# A minibinder on the helix and neighbouring strands of a VOC domain

The binder covered a patch of the target built around one helix, with an acidic end, an exposed aromatic ring and adjoining loops and strands. The target was a VOC domain-containing protein from a Chloroflexota bacterium, and the binder was a small protein of three helices. All structures and outcomes described here were computed, and none was tested by experiment.

Target sequence: MINSIGGIIIWTEKGSFTKMVEFYSQILDLKIHSQRDDFVVFSWKDMRLSLGVHSELYKKNHDPLRIMVNFLTEDIELAFQTLSLRGVEFVRIPMREHWGGWVSTFKDPDGNFLQLLQLEN

Starting binder: QTLEELLEELREAYRAVRDGDNEETERAREAFYGLIIEIPKNMPESEAKRRVRELIRELRALQ

Here is the predicted structure of the unmutated complex.
């Protein structure tokens, strides 16, 4: 049986890989767990987020609403401020959801949509 | 007072009013995030501090 989600792989084209790694490691400040020429793993607790080169990919994500990675934060205003100062492009400012949490949406260099998520406090 | 200290005060002032469900809350949200977005776009630090102080006063007036 399936126990949990073990991780997420974000695939990118070869020409974008360095910029993608820089975004996740330096702009989002995620800790690199392991790194190769065409594959990087970020890891914390029981979750893995990986970036990898996929030979069949080219161009940007043109359908970014299909899947969005949520990054948890305990302070969404500070997270938004920090990422904005680092040049992140937000497509939705932090707003309260009907279920009580706060969500903000931004883009990575490939145009994938990612979200800041603050659970109810 | 540093810009970072002022920005912390601004976030505190905004959090005090962010849960409202009215036009004043919507305007406060747009003003807060609008300023945060504009500061890194070549805004001089003295202007950033001035605008942050002004917005803090406006947000505190809504409490």
């Amino acid at each position: 049986m399936i126990n949990s989600i073990g991780g997420i792989i974000i695939w990118t084209e070869k020409g974008s890989f360095t910029k993608m790694v820089e975004f996740y490691s330096q702009i989002l400040d995620l800790k690199i767990h392991s790194q190769r020429d065409d594959f990087v793993v970020f890891s914390w607790k029981d979750m893995r987020l990986s970036l990898g080169v996929h030979s069949e990919l080219y161009k940007k994500n043109h359908d970014p609403l299909r899947i969005m990675v949520n990054f948890l934060t305990e302070d969404i205003e500070l997270a938004f401020q920090t990422l904005s100062l680092r040049g992140v492009e937000f497509v939705r400012i932090p707003m309260r959801e009907h279920w009580g949490g706060w969500v903000s949406t931004f883009k990575d260099p490939d145009g994938n949509f990612l979200q800041l998520l603050q659970l109810e406090n | 007072q540093t810009l970072e200290e002022l920005l912390e005060e601004l976030r505190e002032a905004y959090r005090a009013v962010r849960d409202g469900d009215n036009e004043e809350t919507e305007r406060a949200r747009e003003a807060f995030y609008g300023l945060i977005i504009e500061i890194p776009k070549n805004m001089p630090e003295s202007e950033a501090k001035r605008r942050v102080r002004e917005l803090i006063r406006e947000l505190r007036a809504l409490q």

In the starting model, the binder's first helix and the loop after it supplied Leu7, Arg11, Tyr14, Arg15 and Arg18, mainly facing target Asp75, Glu77 and Gln81. Binder Phe32 also met Glu77, while Tyr33, Ile36 and Ile37 of the second helix gathered around target Phe80. Each round applied several substitutions to the working design, the best so far, and was judged against it.

## The flanks of the target helix

Round 1 combined p.Tyr14His and p.Pro40Ile, and predicted affinity decreased sharply. Binder Tyr14 had rested against target Glu77, and Pro40 against Leu85, but the variant could not be placed reliably. Histidine offers a smaller ring than tyrosine, and isoleucine lacks proline's restraint on the loop backbone. Either change might have unsettled the fit.

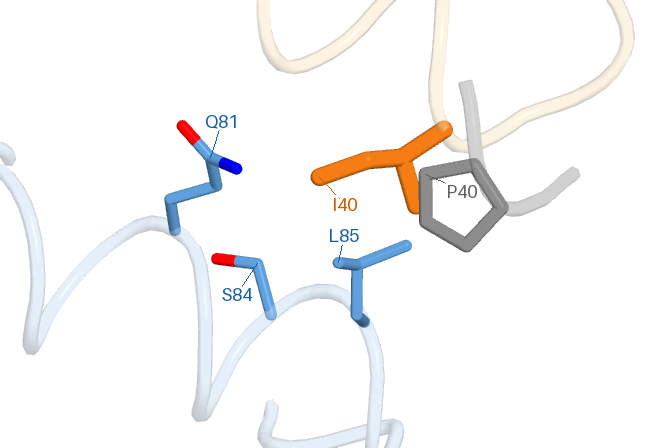
The p.Pro40Ile substitution near target Gln81, Ser84 and Leu85, with the old side chain gray, the new one orange and target residues blue. Throughout, dashed lines are the polar contacts of just the one model drawn; the description keeps to bonds found in a majority of the models.

In round 2, p.Glu9Arg and p.Val17Ile gave a design far inferior by the score. Neither original residue, both in the binder's first helix, had touched the target consistently, yet the binding position became uncertain. The contacts did not explain this result.

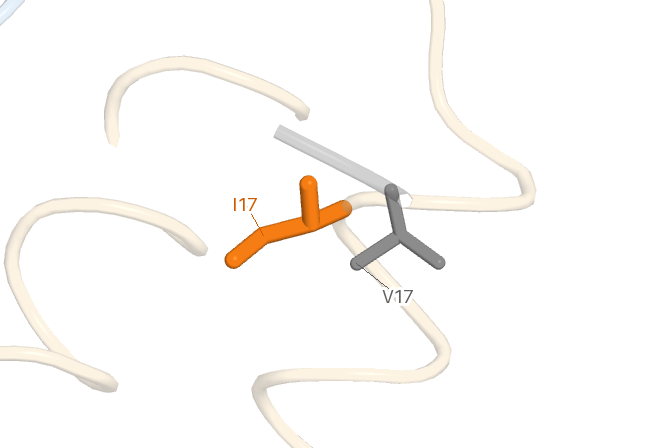
The p.Val17Ile substitution overlaid on the earlier pose, with no target residue near enough to draw.

Round 3 brought together p.Tyr14His, p.Val52Asn and p.Leu55Phe, with a large decrease in predicted affinity. No dependable complex emerged. Only Tyr14 had been a regular interface residue, so weaker packing on target Glu77 was a plausible cause, although the third-helix substitutions could have disturbed the binder's own fold.

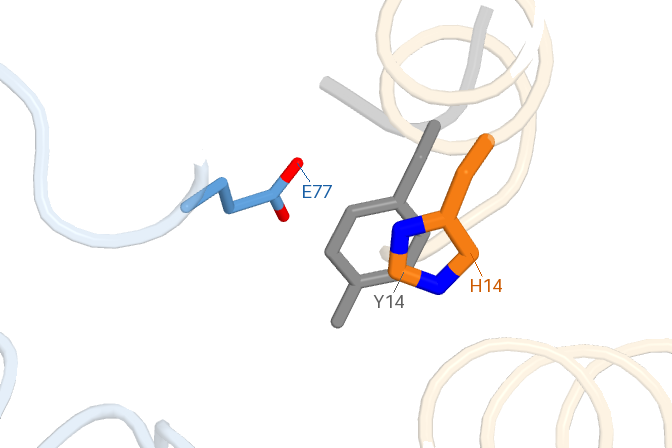
The p.Tyr14His substitution beside target Glu77.

The substitutions of round 4, p.Tyr14His, p.Ile36Val and p.Val52Asn, proved markedly inferior by the score. Binder Ile36 had lain against target Phe80 and Gln81, so both contacting helices were altered at once. With the resulting pose unresolved, their contributions could not be separated.

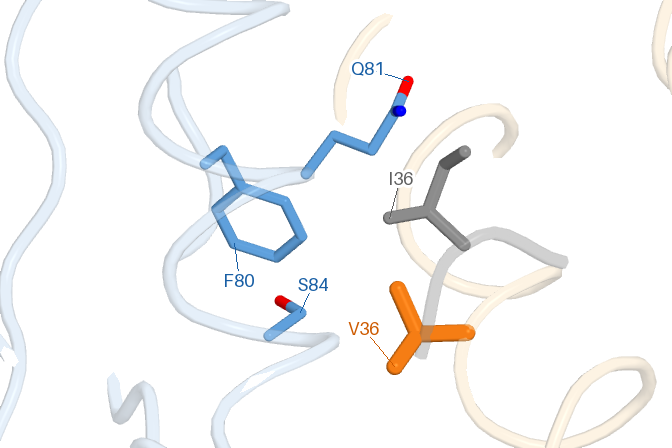
The p.Ile36Val substitution overlaid on the earlier pose, near target Phe80, Gln81 and Ser84.

## The edges of the patch

Round 5 paired p.Arg29Lys with p.Pro40Arg and left predicted affinity essentially unchanged. At binder position 29, lysine kept the contact with target Ile93 but lost Met95. Arg40 gave up proline's contact with Leu85, instead lying against Ser84 and Gly87 and hydrogen bonding to their backbone, as a long side chain with hydrogen-bond donors can. Binder Ile39 picked up Leu85, and Arg11 added packing on Gln81. Gains and losses may have balanced, and the starting design was retained.

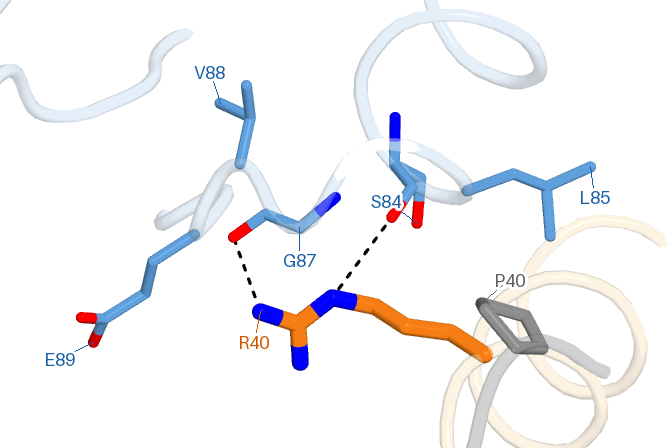
The p.Pro40Arg substitution among target Ser84, Leu85 and Gly87.

Round 6 introduced p.Leu7Thr, p.Ile37Met and p.Pro40Phe, and predicted affinity fell steeply. The original binder residues had covered target Gln81, Phe80 and Leu85, respectively, whereas the variant had no trustworthy placement. Threonine is shorter and more polar than leucine, methionine more flexible than isoleucine, and phenylalanine much bulkier than proline, so any of them could have spoiled the packing.

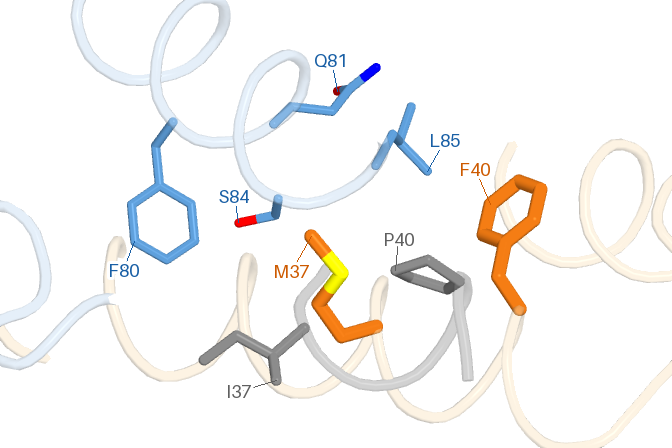
The p.Pro40Phe and p.Ile37Met substitutions overlaid on the earlier pose, near target Phe80, Ser84 and Leu85.

In round 7, p.Leu7Phe, p.Glu45Gln and p.Val52Asn increased predicted affinity. Binder Phe7 packed against target Gln81 just as leucine had, while positions 45 and 52 in the third helix still made no steady contact. The contacts therefore gave no clear reason for the gain. All three substitutions entered the working design, which also suggested that Asn52 alone had not caused the losses in rounds 3 and 4.

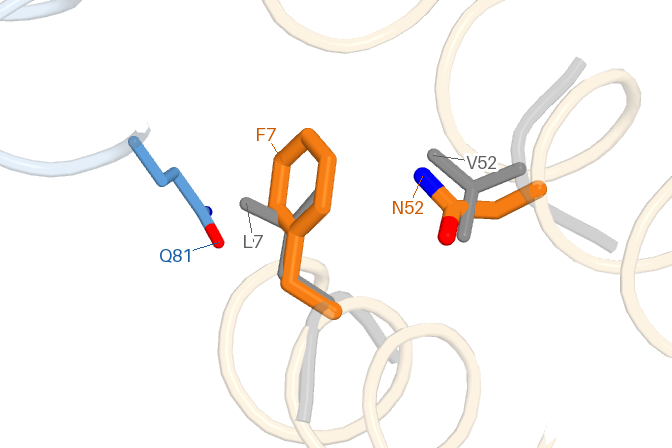
The p.Leu7Phe and p.Val52Asn substitutions, with target Gln81.

## Around Glu77 and Gln81

Round 8 tested p.Arg11Tyr with p.Arg29Ile, a pair greatly inferior by the score. Binder Arg11 had run along target Glu77 and Leu78 and hydrogen bonded to Gln81, while Arg29 had touched Ile93. The new complex was too uncertain to interpret. Tyrosine's rigid, neutral ring may have been a poor replacement for a flexible, positive side chain beside an acidic surface.

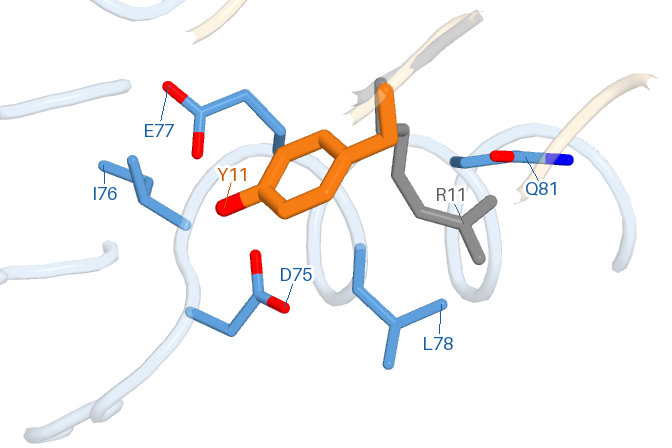
The p.Arg11Tyr substitution overlaid on the earlier pose, near target Asp75, Glu77, Leu78 and Gln81.

With p.Tyr14His, p.Val17Ile and p.Ile36Val in round 9, predicted affinity dropped heavily. The earlier packing of binder Tyr14 on target Glu77, and of Ile36 on Phe80 and Gln81, gave way to an undefined pose. Every variant carrying His14 had now scored poorly, which cast suspicion on it, although it had never been tried alone.

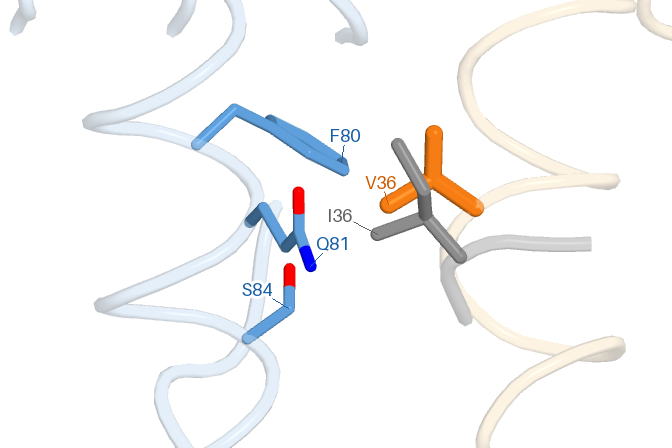
The p.Ile36Val substitution overlaid on the earlier pose, beside target Phe80, Gln81 and Ser84.

Round 10 joined p.Phe7Ala, p.Arg18Trp and p.Ile37Tyr, and the variant was far inferior by the score. Binder Arg18 had formed a salt bridge with target Glu77 and leaned on Trp102. Tryptophan could not supply that charge, alanine left little to cover Gln81, and tyrosine added bulk beside Phe80. These were possible explanations only, since no convincing pose was found.

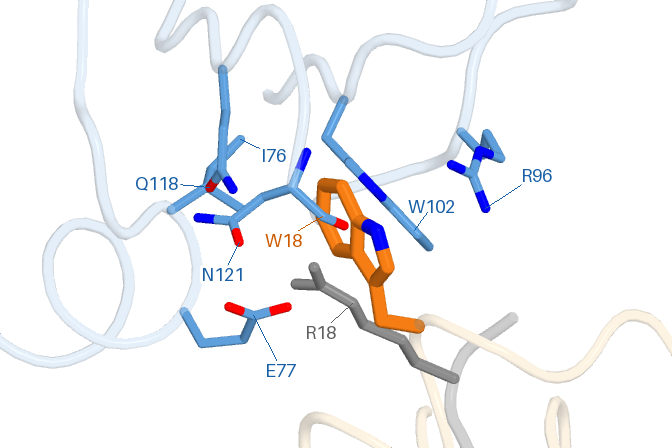
The p.Arg18Trp substitution overlaid on the earlier pose, near target Glu77, Arg96 and Trp102.

## Across Phe80 and its neighbours

Round 11 combined p.Phe7Leu and p.Ile36Ala, and predicted affinity increased. The restored binder Leu7 still met target Gln81, and Ala36 kept contact with Phe80 and Gln81 despite its small size. Binder Arg11 and Phe32 gained packing on Gln81, and Tyr33 reached Glu77. Alanine favors helices and may have let the neighbouring side chains settle closer, although its effect was not isolated from the change at position 7. Both substitutions were carried into the working design.

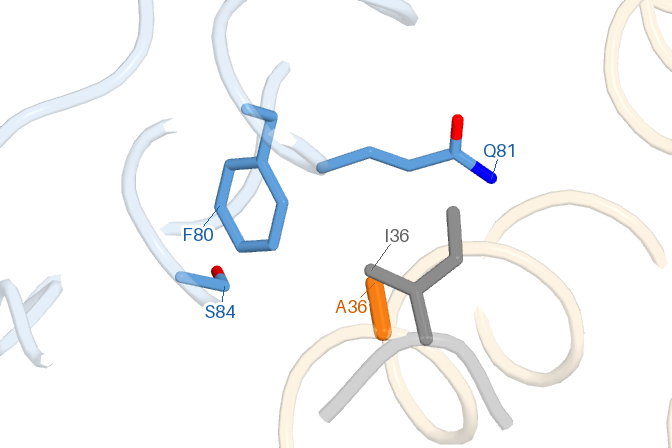
The p.Ile36Ala substitution facing target Phe80, Gln81 and Ser84.

In round 12, p.Arg11Gln, p.Asp19Trp and p.Arg29Leu produced a large decrease in predicted affinity. Binder Arg11 had spanned target Glu77, Leu78 and Gln81, Arg29 now rested on Met95, and Asp19 only grazed Arg96 and Trp102. The variant's placement was unreliable. Glutamine can form hydrogen bonds, but it may have lacked the reach or charge needed at position 11.

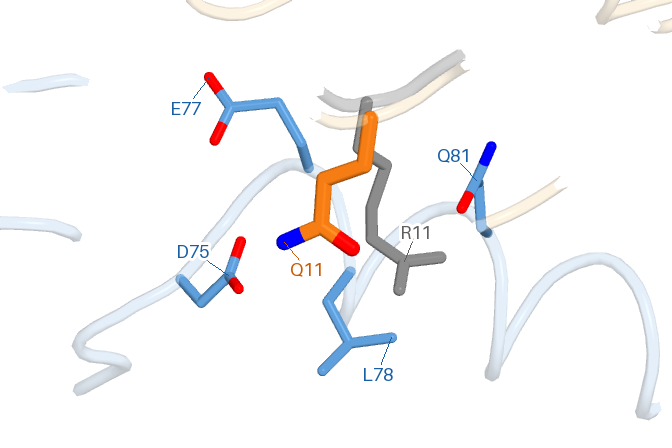
The p.Arg11Gln substitution overlaid on the earlier pose, near target Asp75, Glu77, Leu78 and Gln81.

Round 13, comprising p.Arg15Leu, p.Glu30Leu and p.Ala36Val, was much inferior by the score. Binder Leu15 touched target Glu77 but could not reproduce arginine's salt bridges to Asp75 and Glu77. Arg11 gained a salt bridge to Asp75 while losing its hydrogen bond and packing with Gln81, and Arg29 left Met95. Leu7 added a backbone hydrogen bond with Gln81 and contact with Leu85. Val36 kept alanine's partners, and position 30 still scarcely reached Ile93. The loss of charge pairing and the rearrangement of Arg11 offered the most direct explanation.

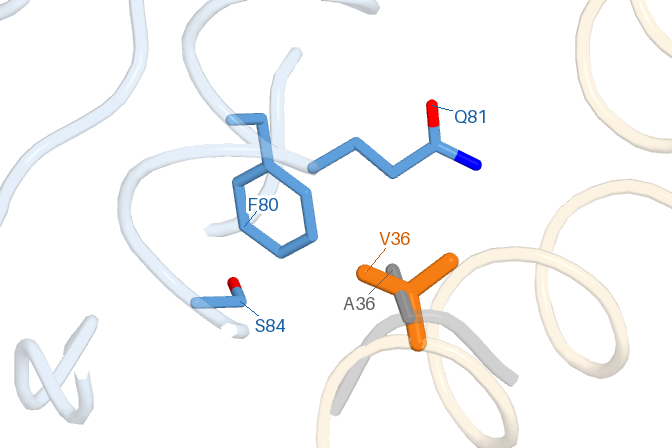
The p.Ala36Val substitution beside target Phe80, Gln81 and Ser84.

Round 14 made the substitutions p.Phe32Trp and p.Ala36Ile, and predicted affinity decreased greatly. Binder Phe32 had packed on target Glu77 and Gln81, one helical turn from Ala36. Enlarging both may have crowded the target helix, though the model settled on no clear arrangement. Ile36 had been accommodated earlier, when its neighbour was phenylalanine.

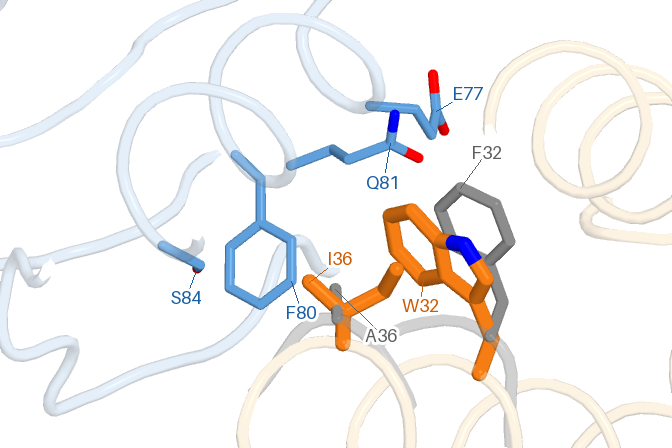
The p.Ala36Ile and p.Phe32Trp substitutions near target Glu77, Phe80, Gln81 and Ser84.

For round 15, p.Leu7Phe was paired with p.Phe32Trp, giving a design far inferior by the score. Both binder positions had touched target Gln81, and the variant's position was again poorly defined. Because Phe7 had been compatible with an earlier working design, tryptophan was the likelier source of trouble, alone or through crowding between the enlarged residues.

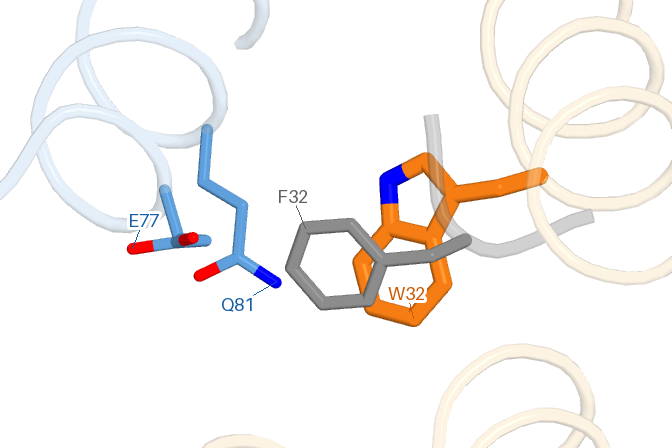
The p.Phe32Trp substitution overlaid on the earlier pose, beside target Glu77 and Gln81.

## The side chains surrounding Glu77

Round 16 introduced p.Arg11Met, p.Arg18Val and p.Phe32Met, with a steep decrease in predicted affinity. All three original binder residues had contacted target Glu77, and no credible pose survived their replacement. Methionine could mimic arginine's hydrocarbon stem but not its hydrogen-bonding tip, valine could not form the salt bridge, and position 32 lost its flat ring.

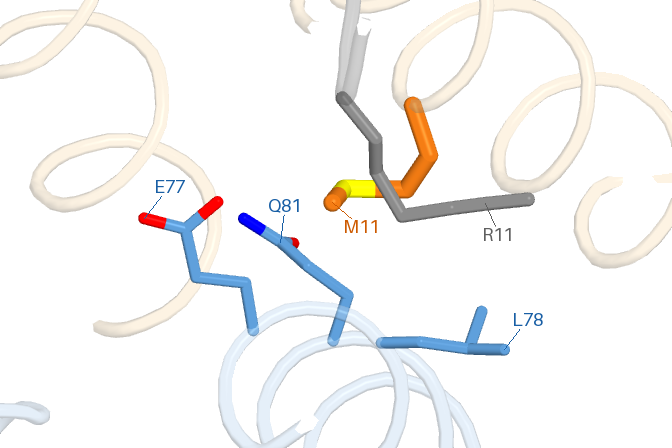
The p.Arg11Met substitution near target Glu77, Leu78 and Gln81.

In round 17, p.Arg11Lys and p.Tyr33Arg were substantially inferior by the score. Binder Tyr33 had stretched across target Glu77, Phe80, Ile93 and Pro94, a largely nonpolar surface that probably suited its ring better than a charged group. Lys11 preserved the positive charge but lacked arginine's broad hydrogen-bonding end. Without a reliable complex, neither could be singled out.

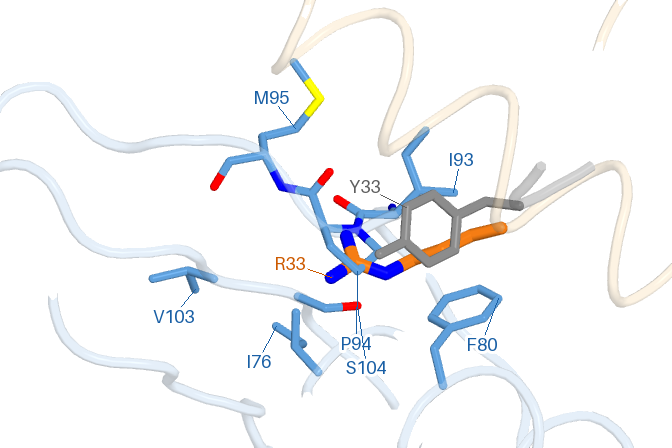
The p.Tyr33Arg substitution overlaid on the earlier pose, near target Phe80, Ile93 and Pro94.

Round 18 combined p.Phe32Trp and p.Pro40Ala, and predicted affinity decreased sharply. Binder Trp32 kept target Glu77 but exchanged Gln81 for Phe80. Ala36 lost both Phe80 and Gln81, and Tyr33 lost Glu77, as if the larger ring had propped the helices apart. Ala40 retained Leu85 but not Ser84. Leu7 gained a backbone hydrogen bond with Gln81, while Arg18 came close to the similarly charged target Arg96, a potentially repulsive contact.

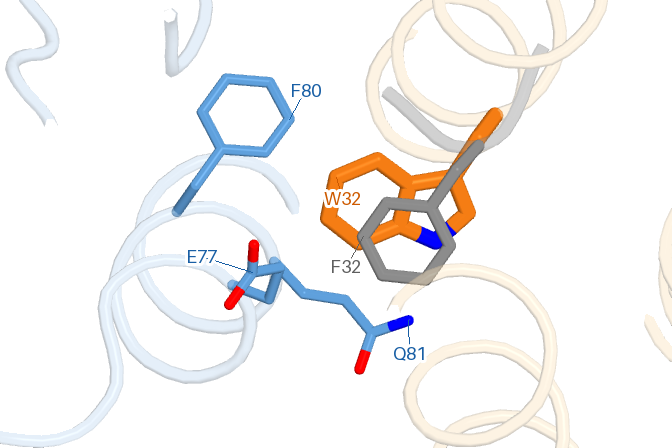
The p.Phe32Trp substitution among target Glu77, Phe80 and Gln81.

## What the target surface favored

The best design came from round 11 and differed from the start by p.Ile36Ala, p.Glu45Gln and p.Val52Asn. It was far superior to the starting binder by the score, and its interface was predicted with confidence.

Final binder: QTLEELLEELREAYRAVRDGDNEETERAREAFYGLAIEIPKNMPQSEAKRRNRELIRELRALQ

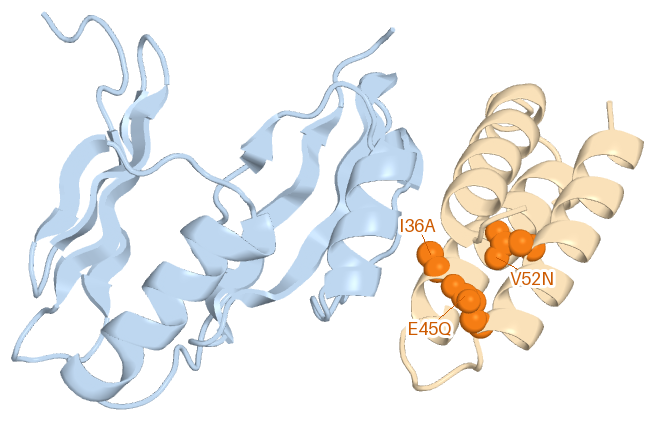
The whole final complex, with the target pale blue, the binder pale orange and side chains that differ from the start as orange spheres.

The predictions favored arginines facing the acidic end of the target helix: binder Arg15 paired with Asp75 and Glu77, Arg18 with Glu77, and Arg11 reached across to hydrogen bond with Gln81. They also favored aromatic packing from binder Tyr14 on Glu77, Phe32 on Glu77 and Gln81, and Tyr33 on the Phe80, Ile93 and Pro94 surface. Small Ala36 and nonpolar Ile37 suited target Phe80, while leucine or phenylalanine at position 7 could cover Gln81. At the edges, binder Lys29 and Arg40 were tolerated together.

The combinations to avoid, according to the predictions, were those that replaced Arg11, Arg15, Arg18 or Tyr33, put histidine at position 14, or placed tryptophan at position 32. Since substitutions always came in groups, these preferences remained inferences. Together they pointed to positive charge around Asp75 and Glu77, with close, uncrowded packing over Phe80 and Gln81.